How does a binder grip a helical surface where oily side chains sit beside charged and polar ones? Covering the oily groups releases ordered water, but a polar group buried along with them usually needs a new partner. Here the target is a cytochrome from Enterobacter kobei, possibly a single domain of it, and the binder is a nanobody. All the structures and outcomes come from a structural model, so they are plausible predictions that no experiment has verified.

Target: MNFEEMISALTPHREEVSIKGFKFYARPMTVQEFGEFFYAGKSEKDRNDLMILNCIQNEAGEKVFTDIEQISKLYTTVRSQLAHAVTKASILSDESPDETEKN

Starting nanobody: QVQLVESGGGLVQAGGSLRLSCAASGSISSINITGWYRQAPGKQRELVATIFLGRFTFYADSVKGRFTISRDNAKNTVYLQMNSLKPEDTAVYYCRHFEYLRGTWPDYWGQGTQVTVSS

Folding the sequences together gives this model.
Amino acid sequence: MNFEEMISALTPHREEVSIKGFKFYARPMTVQEFGEFFYAGKSEKDRNDLMILNCIQNEAGEKVFTDIEQISKLYTTVRSQLAHAVTKASILSDESPDETEKN
Amino acid sequence: QVQLVESGGGLVQAGGSLRLSCAASGSISSINITGWYRQAPGKQRELVATIFLGRFTFYADSVKGRFTISRDNAKNTVYLQMNSLKPEDTAVYYCRHFEYLRGTWPDYWGQGTQVTVSS
Repeated sequence: MNFEEMISALTPHREEVSIKGFKFYARPMTVQEFGEFFYAGKSEKDRNDLMILNCIQNEAGEKVFTDIEQISKLYTTVRSQLAHAVTKASILSDESPDETEKN
Repeated sequence: QVQLVESGGGLVQAGGSLRLSCAASGSISSINITGWYRQAPGKQRELVATIFLGRFTFYADSVKGRFTISRDNAKNTVYLQMNSLKPEDTAVYYCRHFEYLRGTWPDYWGQGTQVTVSS
């Protein structure tokens, strides 16, 4: 098994989300993506849009969105659900916080 | 909403030290990232350091070994200890705070504090 095969085999679970009968799958961000989306000081693009663009897939693992303009057309409730799925897959996926996540 | 107040900037000789503070107030999510960016005149704003969940740190290569970011949870304050300062560190330093809220990651910026390092 080479490095690429090993990395592919270590891919964590994708977060499934259904919105009005449409199924989406959020893969976690890579370390590089997290740095680019959250830490780049010169980026003009919204990090939530970047998370959705890069990490929301169909069942086959293909990106659902191909440019930011497509994401700008989503209703805000849909956009929030998709961004949440990426966050859940990337940061929250191992264990839920305690029962007070809503605090 | 979150409000950020930076302090600790000023004028210092090359080789000297300063400690910046970013005090956060208001309703603060426990899932957050706080950090420091800087912008020199005529340059793009650049990341200096971040601290995630009060413990996981990241530093720009240009400041590694000289700067240390830390958090005081009791005061909701993040510090940037800047040692071995160089004229190239002269910039306005901005605190930036991201937190997870209702499915997305809003962020907030402080007003900035000037750091000037004379040769």

Numbering is sequential along each chain and follows no antibody scheme. Mutations are always in the nanobody, and each mutant is made from, and compared with, the incumbent, the best design so far. The starting nanobody has no reliably modelled position on the target, so its residues have no assignable contacts.

Q: Would Thr50→Met in CDR2 with Trp105→Phe in CDR3 be a gain or a loss for binding?

A: A predicted loss. The mutant has no dependable placement either. It gives up a hydroxyl and an indole NH, but no contact shows whether these matter.

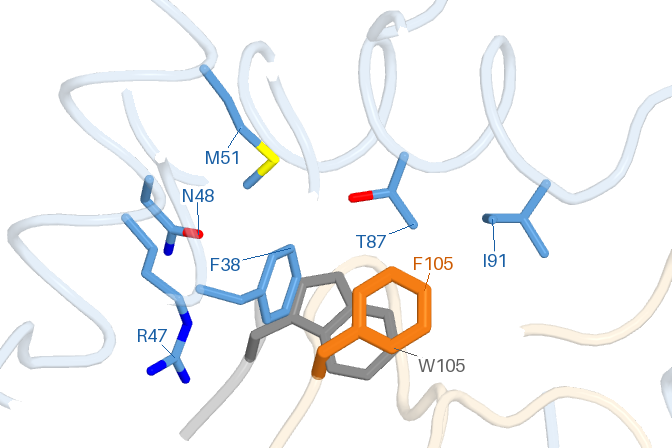
Trp105→Phe with target Phe38, Arg47, Met51 and Ile91, showing the old side chain in gray, the new in orange and the target's residues in blue. Each close-up shows one of several predicted models, with close polar atoms joined by dashes; the text goes by what most predictions agree on, which may be fewer bonds.

Q: Could you check whether Ile33→Arg in CDR1 with Phe98→Glu in CDR3 gives the target a stronger partner?

A: No, a weaker one is predicted, still without a settled position. Both mutations replace hydrophobic groups with charges, which are generally costly to bury.

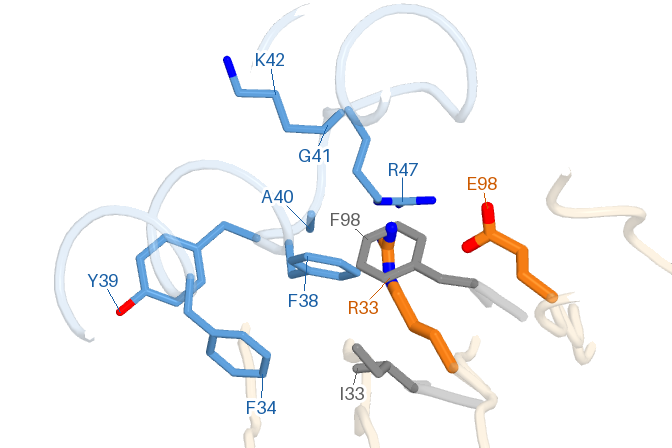
Ile33→Arg and Phe98→Glu with target Phe34, Phe38, Tyr39 and Arg47.

Q: What is the impact of Ile33→Val with Trp105→Leu on binding strength?

A: Predicted strength decreases, and placement stays uncertain. Both side chains remain hydrophobic but shrink, so they may offer too little surface.

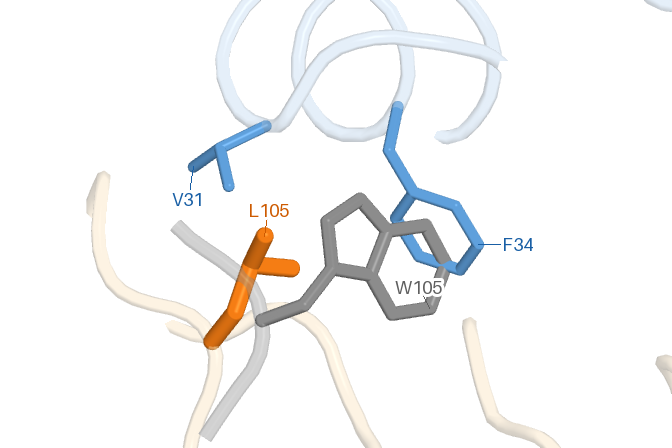
Trp105→Leu with target Val31 and Phe34, the old binder overlaid on the new pose.

Q: Suppose Thr50→Val and, in CDR3, Thr104→Gln were present. Would the nanobody become a poorer binder?

A: Yes, poorer in the model. Valine swaps a hydroxyl for a methyl and glutamine extends a polar group, but there are no trustworthy contacts to explain the result.

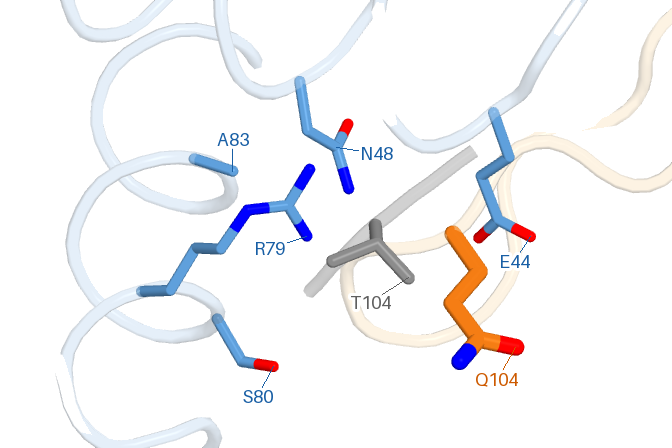
Thr104→Gln with target Glu44, Asn48 and Ser80.

Q: Would Tyr100→Lys with Gly103→Ser, both in CDR3, be a gain or a loss?

A: A computed loss, with the binding position unresolved. Adding a charge and restricting a flexible glycine could each contribute.

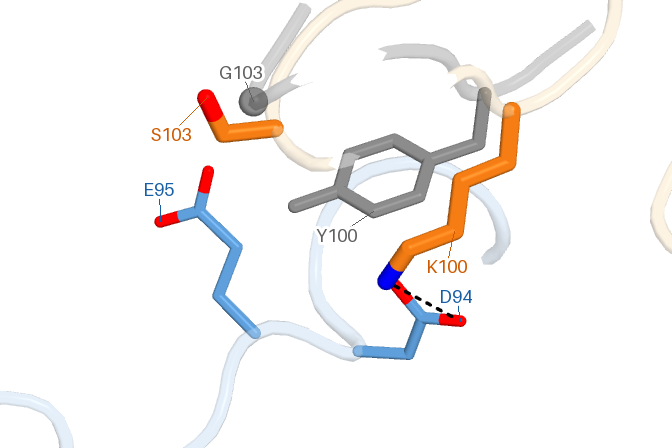
Tyr100→Lys and Gly103→Ser with target Asp94 and Glu95, the old binder overlaid on the new pose.

Q: Does Tyr100→Leu with Thr104→Tyr give the target a stronger partner?

A: No, the model expects a weaker one. The loop loses a ring at one position and gains one at another, and it finds no definite seat.

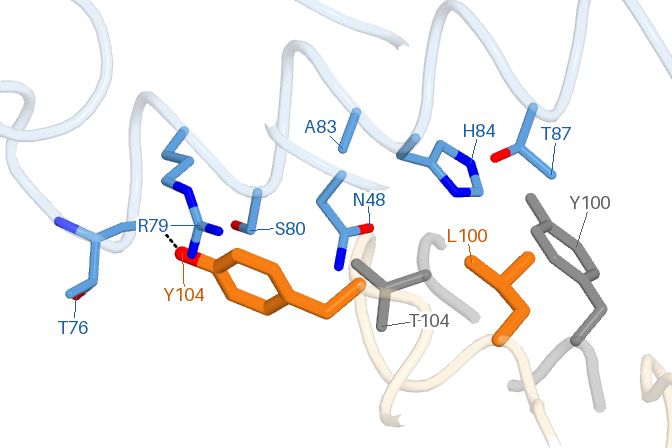
Thr104→Tyr and Tyr100→Leu with target Asn48, Ser80, His84 and Thr87.

Q: How do Tyr100→Thr and Thr104→Gln affect binding strength?

A: It is predicted to decrease, with no firm placement. Gln104 has now appeared in two weaker mutants, though never alone.

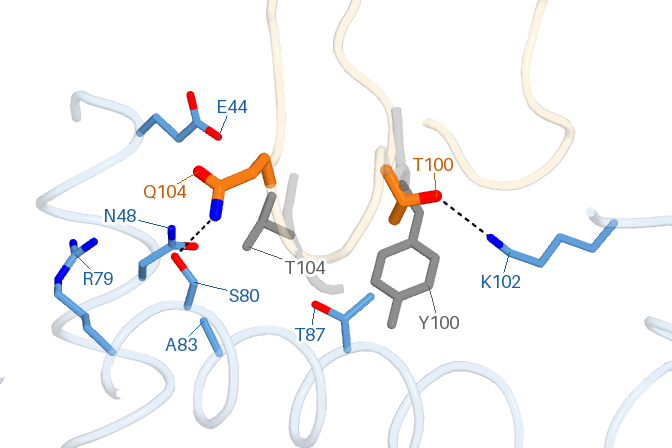
Thr104→Gln and Tyr100→Thr with target Glu44, Asn48 and Thr87.

Q: Suppose the nanobody carried Tyr100→Asp and Thr104→Ile. Would it bind more poorly?

A: Yes, according to the prediction. Its position remains doubtful, so the effects of the new acid and the new hydrophobic group cannot be separated.

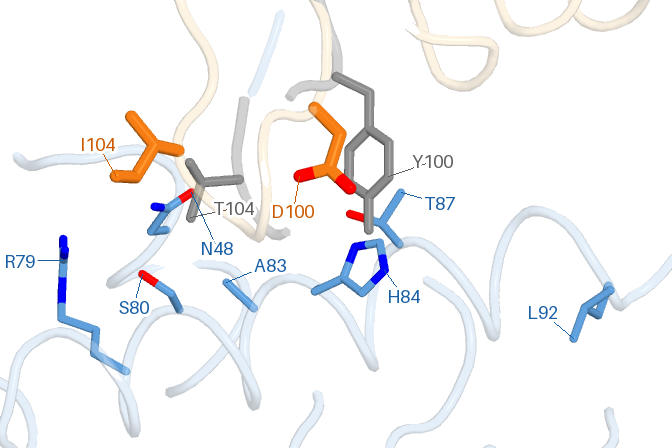
Tyr100→Asp and Thr104→Ile with target Asn48, Ser80, His84 and Thr87.

Q: Would Thr50→Phe with Tyr100→Gln be a gain or a loss?

A: A modelled loss. Adding a ring to CDR2 and removing one from CDR3 yields no dependable interface from which to read a cause.

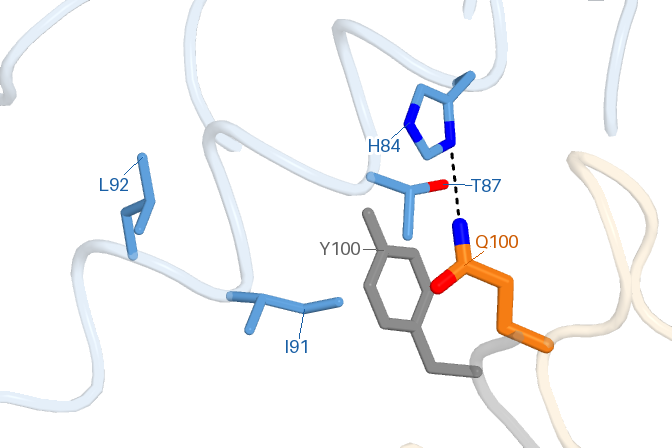
Tyr100→Gln with target His84, Thr87, Ile91 and Leu92.

Q: Could you check whether Arg96→Asp with Tyr100→Lys, both in CDR3, makes a stronger partner?

A: No, a weaker one is expected. The pair reverses one charge and adds another, and the model still cannot place the nanobody.

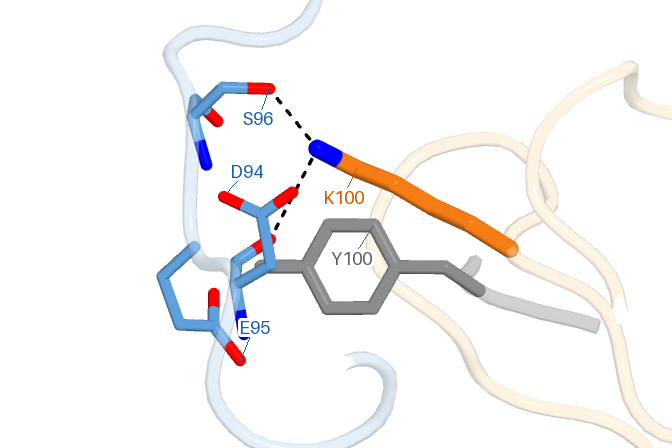
Tyr100→Lys with target Asp94, Glu95 and Ser96, the old binder overlaid on the new pose.

Q: Identify the impact of Phe52→Leu in CDR2 with Tyr100→Leu on binding strength.

A: Predicted strength increases, and this mutant becomes the incumbent. It has a definite position, with Leu52 against target Ile91 and Leu100 against target Thr87. Leucines may fit this helical patch more easily than broad rings do. Leu100 also appeared in a weaker mutant, alongside Tyr104, so its presence alone guarantees nothing.

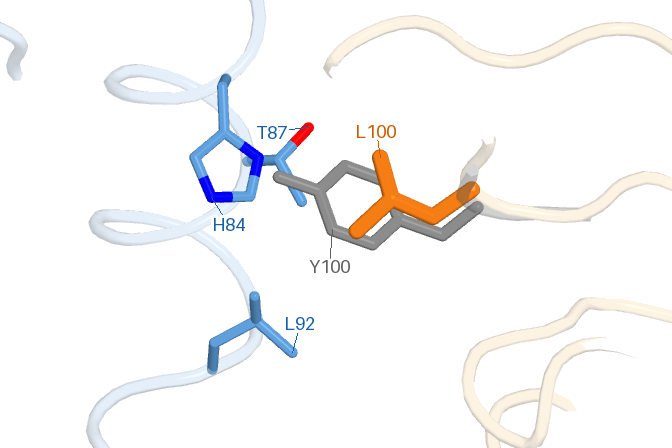
Tyr100→Leu with target His84, Thr87 and Leu92.

Q: Ile33 rests against target Phe34, Phe38 and Tyr39, while Asp107 in CDR3 forms a salt bridge with target Arg47. Suppose Ile33→Val and Asp107→Ala were present. Would binding be poorer?

A: Yes, far poorer in the prediction, and the defined placement disappears. Valine presumably fills less of the aromatic patch, and alanine cannot pair with arginine. Either mutation could be responsible.

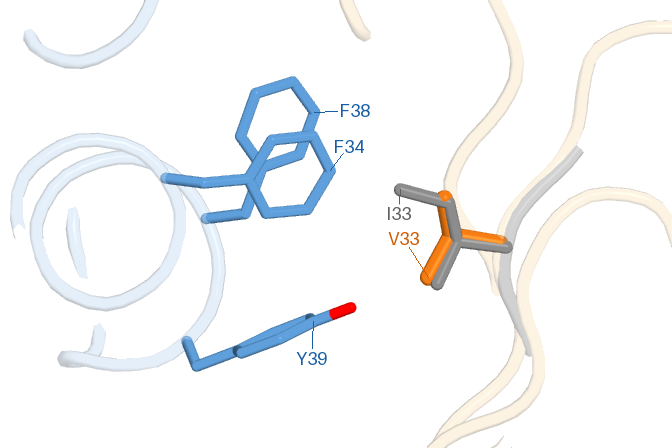
Ile33→Val with target Phe34, Phe38 and Tyr39, the mutant overlaid on the earlier design's pose.

Q: Arg96 hydrogen-bonds to the backbone of target Phe38 and Lys42, despite lying near the like charge of target Arg47. Phe98 leans on target Phe38 and Arg47. Would Arg96→Ser with Phe98→Asp be a gain or a loss?

A: A large predicted loss, leaving no reliable position. The charges look better suited to target Arg47, but serine probably cannot reach the backbone and aspartate cannot replace the ring's packing.

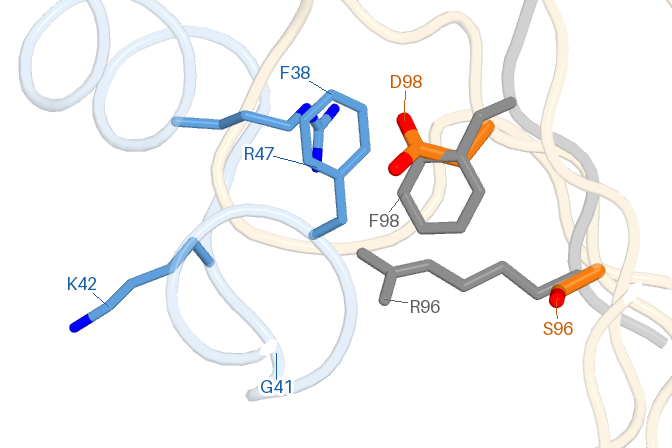
Arg96→Ser and Phe98→Asp with target Phe38, Lys42 and Arg47, the mutant overlaid on the earlier design's pose.

Q: Phe56 in CDR2 has no persistent target contact, and Gly103 shares a backbone-to-backbone hydrogen bond with target His84. Does Phe56→Leu with Gly103→Ile give a stronger partner?

A: No, a much weaker one is predicted, and the placement becomes uncertain. Such a close backbone approach may leave no room for a side chain at 103, although Leu56 could also contribute.

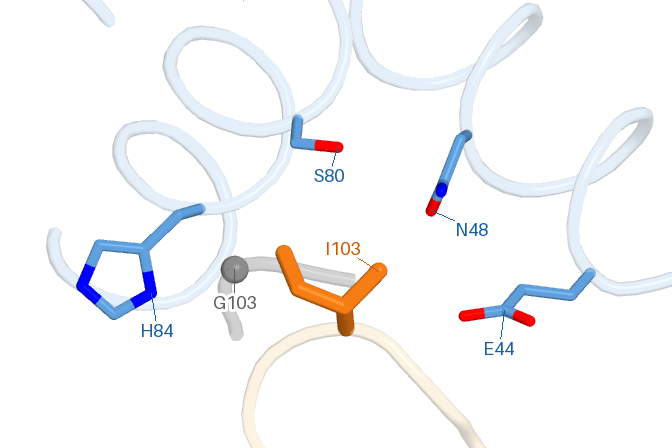
Gly103→Ile with target Glu44, Asn48, Ser80 and His84.

Q: Thr104 hydrogen-bonds to target Glu44 and touches target Asn48 and Ser80, while Phe56 has no lasting contact. What is the impact of Phe56→Met with Thr104→Leu?

A: Predicted binding strength increases greatly, making this the new incumbent. Leu104 gives up the hydrogen bond and lies against target Asn48, and Met56 makes no regular contact. Leucine's shape may suit this spot better, but the contacts do not explain so large a gain or apportion it between the mutations.

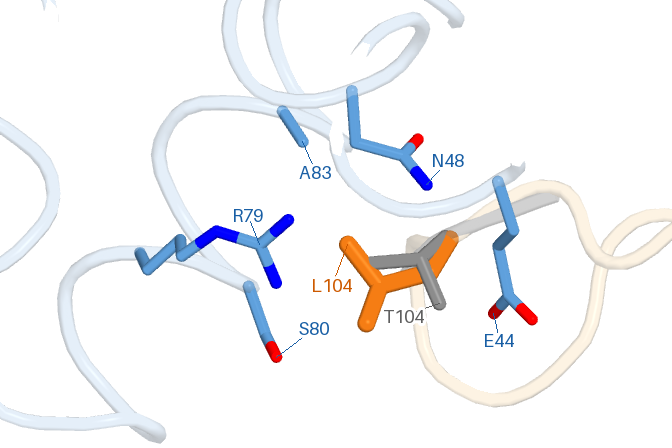
Thr104→Leu with target Glu44, Asn48 and Ser80.

Q: Phe98 now contacts target Phe38, Tyr39 and Arg47, and Leu104 contacts target Asn48. Suppose Phe98→Leu and Leu104→Thr were present. Would the binder be poorer?

A: Yes, much poorer in the model. Leu98 only grazes target Phe38 and Arg47, while Thr104 keeps the Asn48 contact and regains its bond to Glu44. Nanobody Phe58 picks up target Tyr39, but Ile33 loses it, and Trp105 loses a backbone hydrogen bond to target Asn48. The restored bond to Glu44 apparently cannot offset the looser fit.

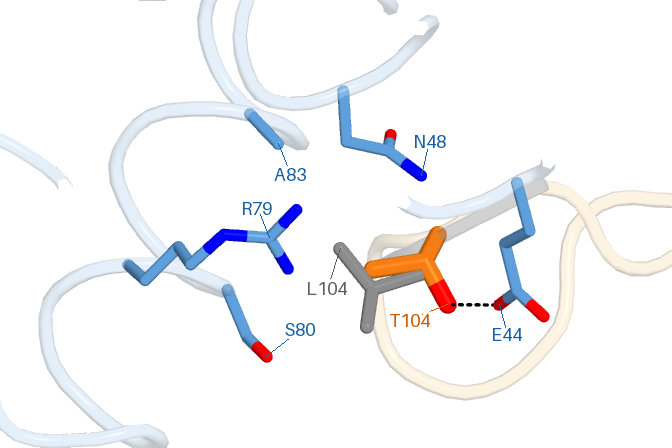
Leu104→Thr with target Glu44, Asn48 and Ser80.

Q: Thr50 both touches and hydrogen-bonds to target Tyr39, and Gly103 now just brushes target Ser80, Ala83 and His84. Would Thr50→Gln with Gly103→Phe be a gain or a loss?

A: A large computed loss, and the nanobody shifts. Gln50 meets target Phe34 and bonds to its backbone, while Phe103 finds no stable contact. Nanobody Ile31 moves from target Leu92 to Ile91, Ile33 loses target Tyr39, and framework Tyr37 trades the backbone of Tyr39 for that of Ala40, which it also touches. The larger side chains probably push the binder out of register.

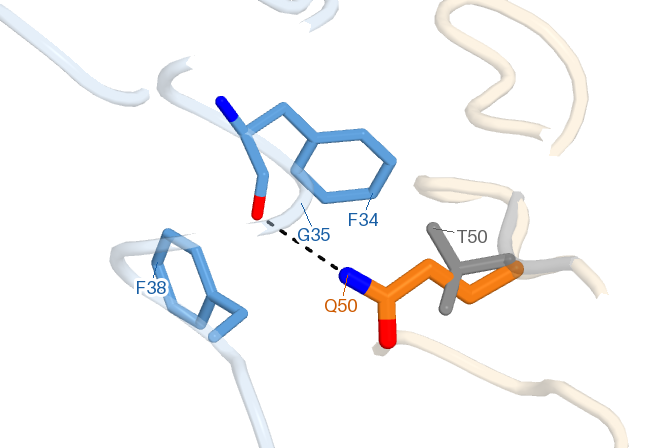
Thr50→Gln with target Phe34, Gly35 and Phe38, the old binder overlaid on the new pose.

Q: Neither Phe58 in CDR2 nor Glu99 in CDR3 keeps a contact with the target. Does Phe58→Asn with Glu99→Gln give it a stronger partner?

A: Yes, a stronger one is predicted, and it becomes the incumbent. Neither new residue holds a target contact. Elsewhere, Trp105 gains packing against target Arg47, Thr50 loses its hydrogen bond to target Tyr39, and Pro106 leaves target Glu44. The benefit seems indirect, and these contacts do not establish its cause.

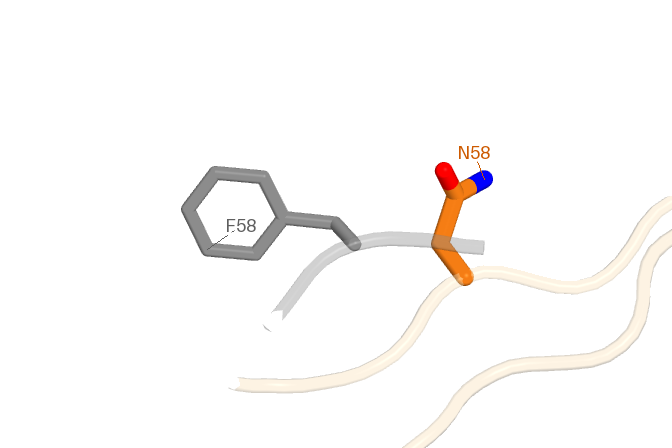
Phe58→Asn, with no target residue close enough to be drawn.

This mutant is the best design overall. It carries Phe52→Leu, Phe56→Met, Phe58→Asn, Glu99→Gln, Tyr100→Leu and Thr104→Leu, has a confidently modelled interface, and is predicted to bind far better than the start.

Final nanobody: QVQLVESGGGLVQAGGSLRLSCAASGSISSINITGWYRQAPGKQRELVATILLGRMTNYADSVKGRFTISRDNAKNTVYLQMNSLKPEDTAVYYCRHFQLLRGLWPDYWGQGTQVTVSS

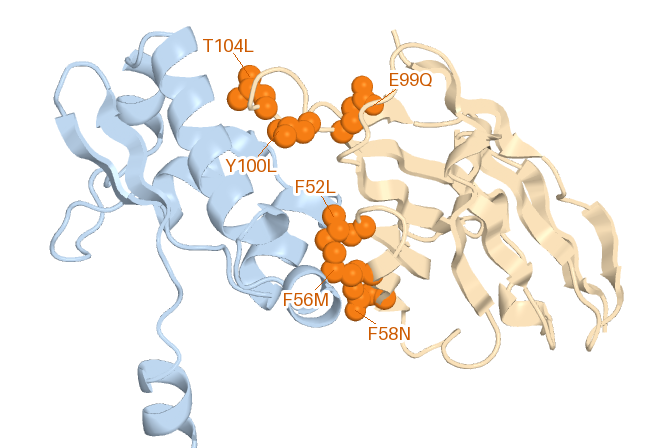
The whole final complex, with the target pale blue, the binder pale orange and the side chains that differ from the start as orange spheres.

For this target, the predictions favor hydrophobic cover over two patches. The aromatic patch of target Phe34, Phe38 and Tyr39 takes the binder's Ile33 and Phe98, with Leu47 and the compact Thr50 against Tyr39. Target Thr87, Ile91 and Leu92 take the aliphatic Leu100, Leu53 and Ile31, respectively. The binder's large Trp105 spans both patches, touching target Phe38, Arg47, Met51, Thr87 and Ile91 and hydrogen-bonding to Thr87.

The model also favors a few well-placed polar groups. Binder Asp107 pairs with target Arg47, while Arg96 and Tyr37 reach the target backbone at Phe38 and Tyr39. Glycine at 103 lets CDR3 bond to the backbone of target His84, and leucine at 104 sits against target Asn48 and Ser80.

The predictions argue against shrinking or charging binder positions 33 and 98, shrinking Trp105, replacing Arg96 or Asp107, and enlarging positions 50 or 103. Because every mutant carries two mutations, each warning about a single position remains an inference.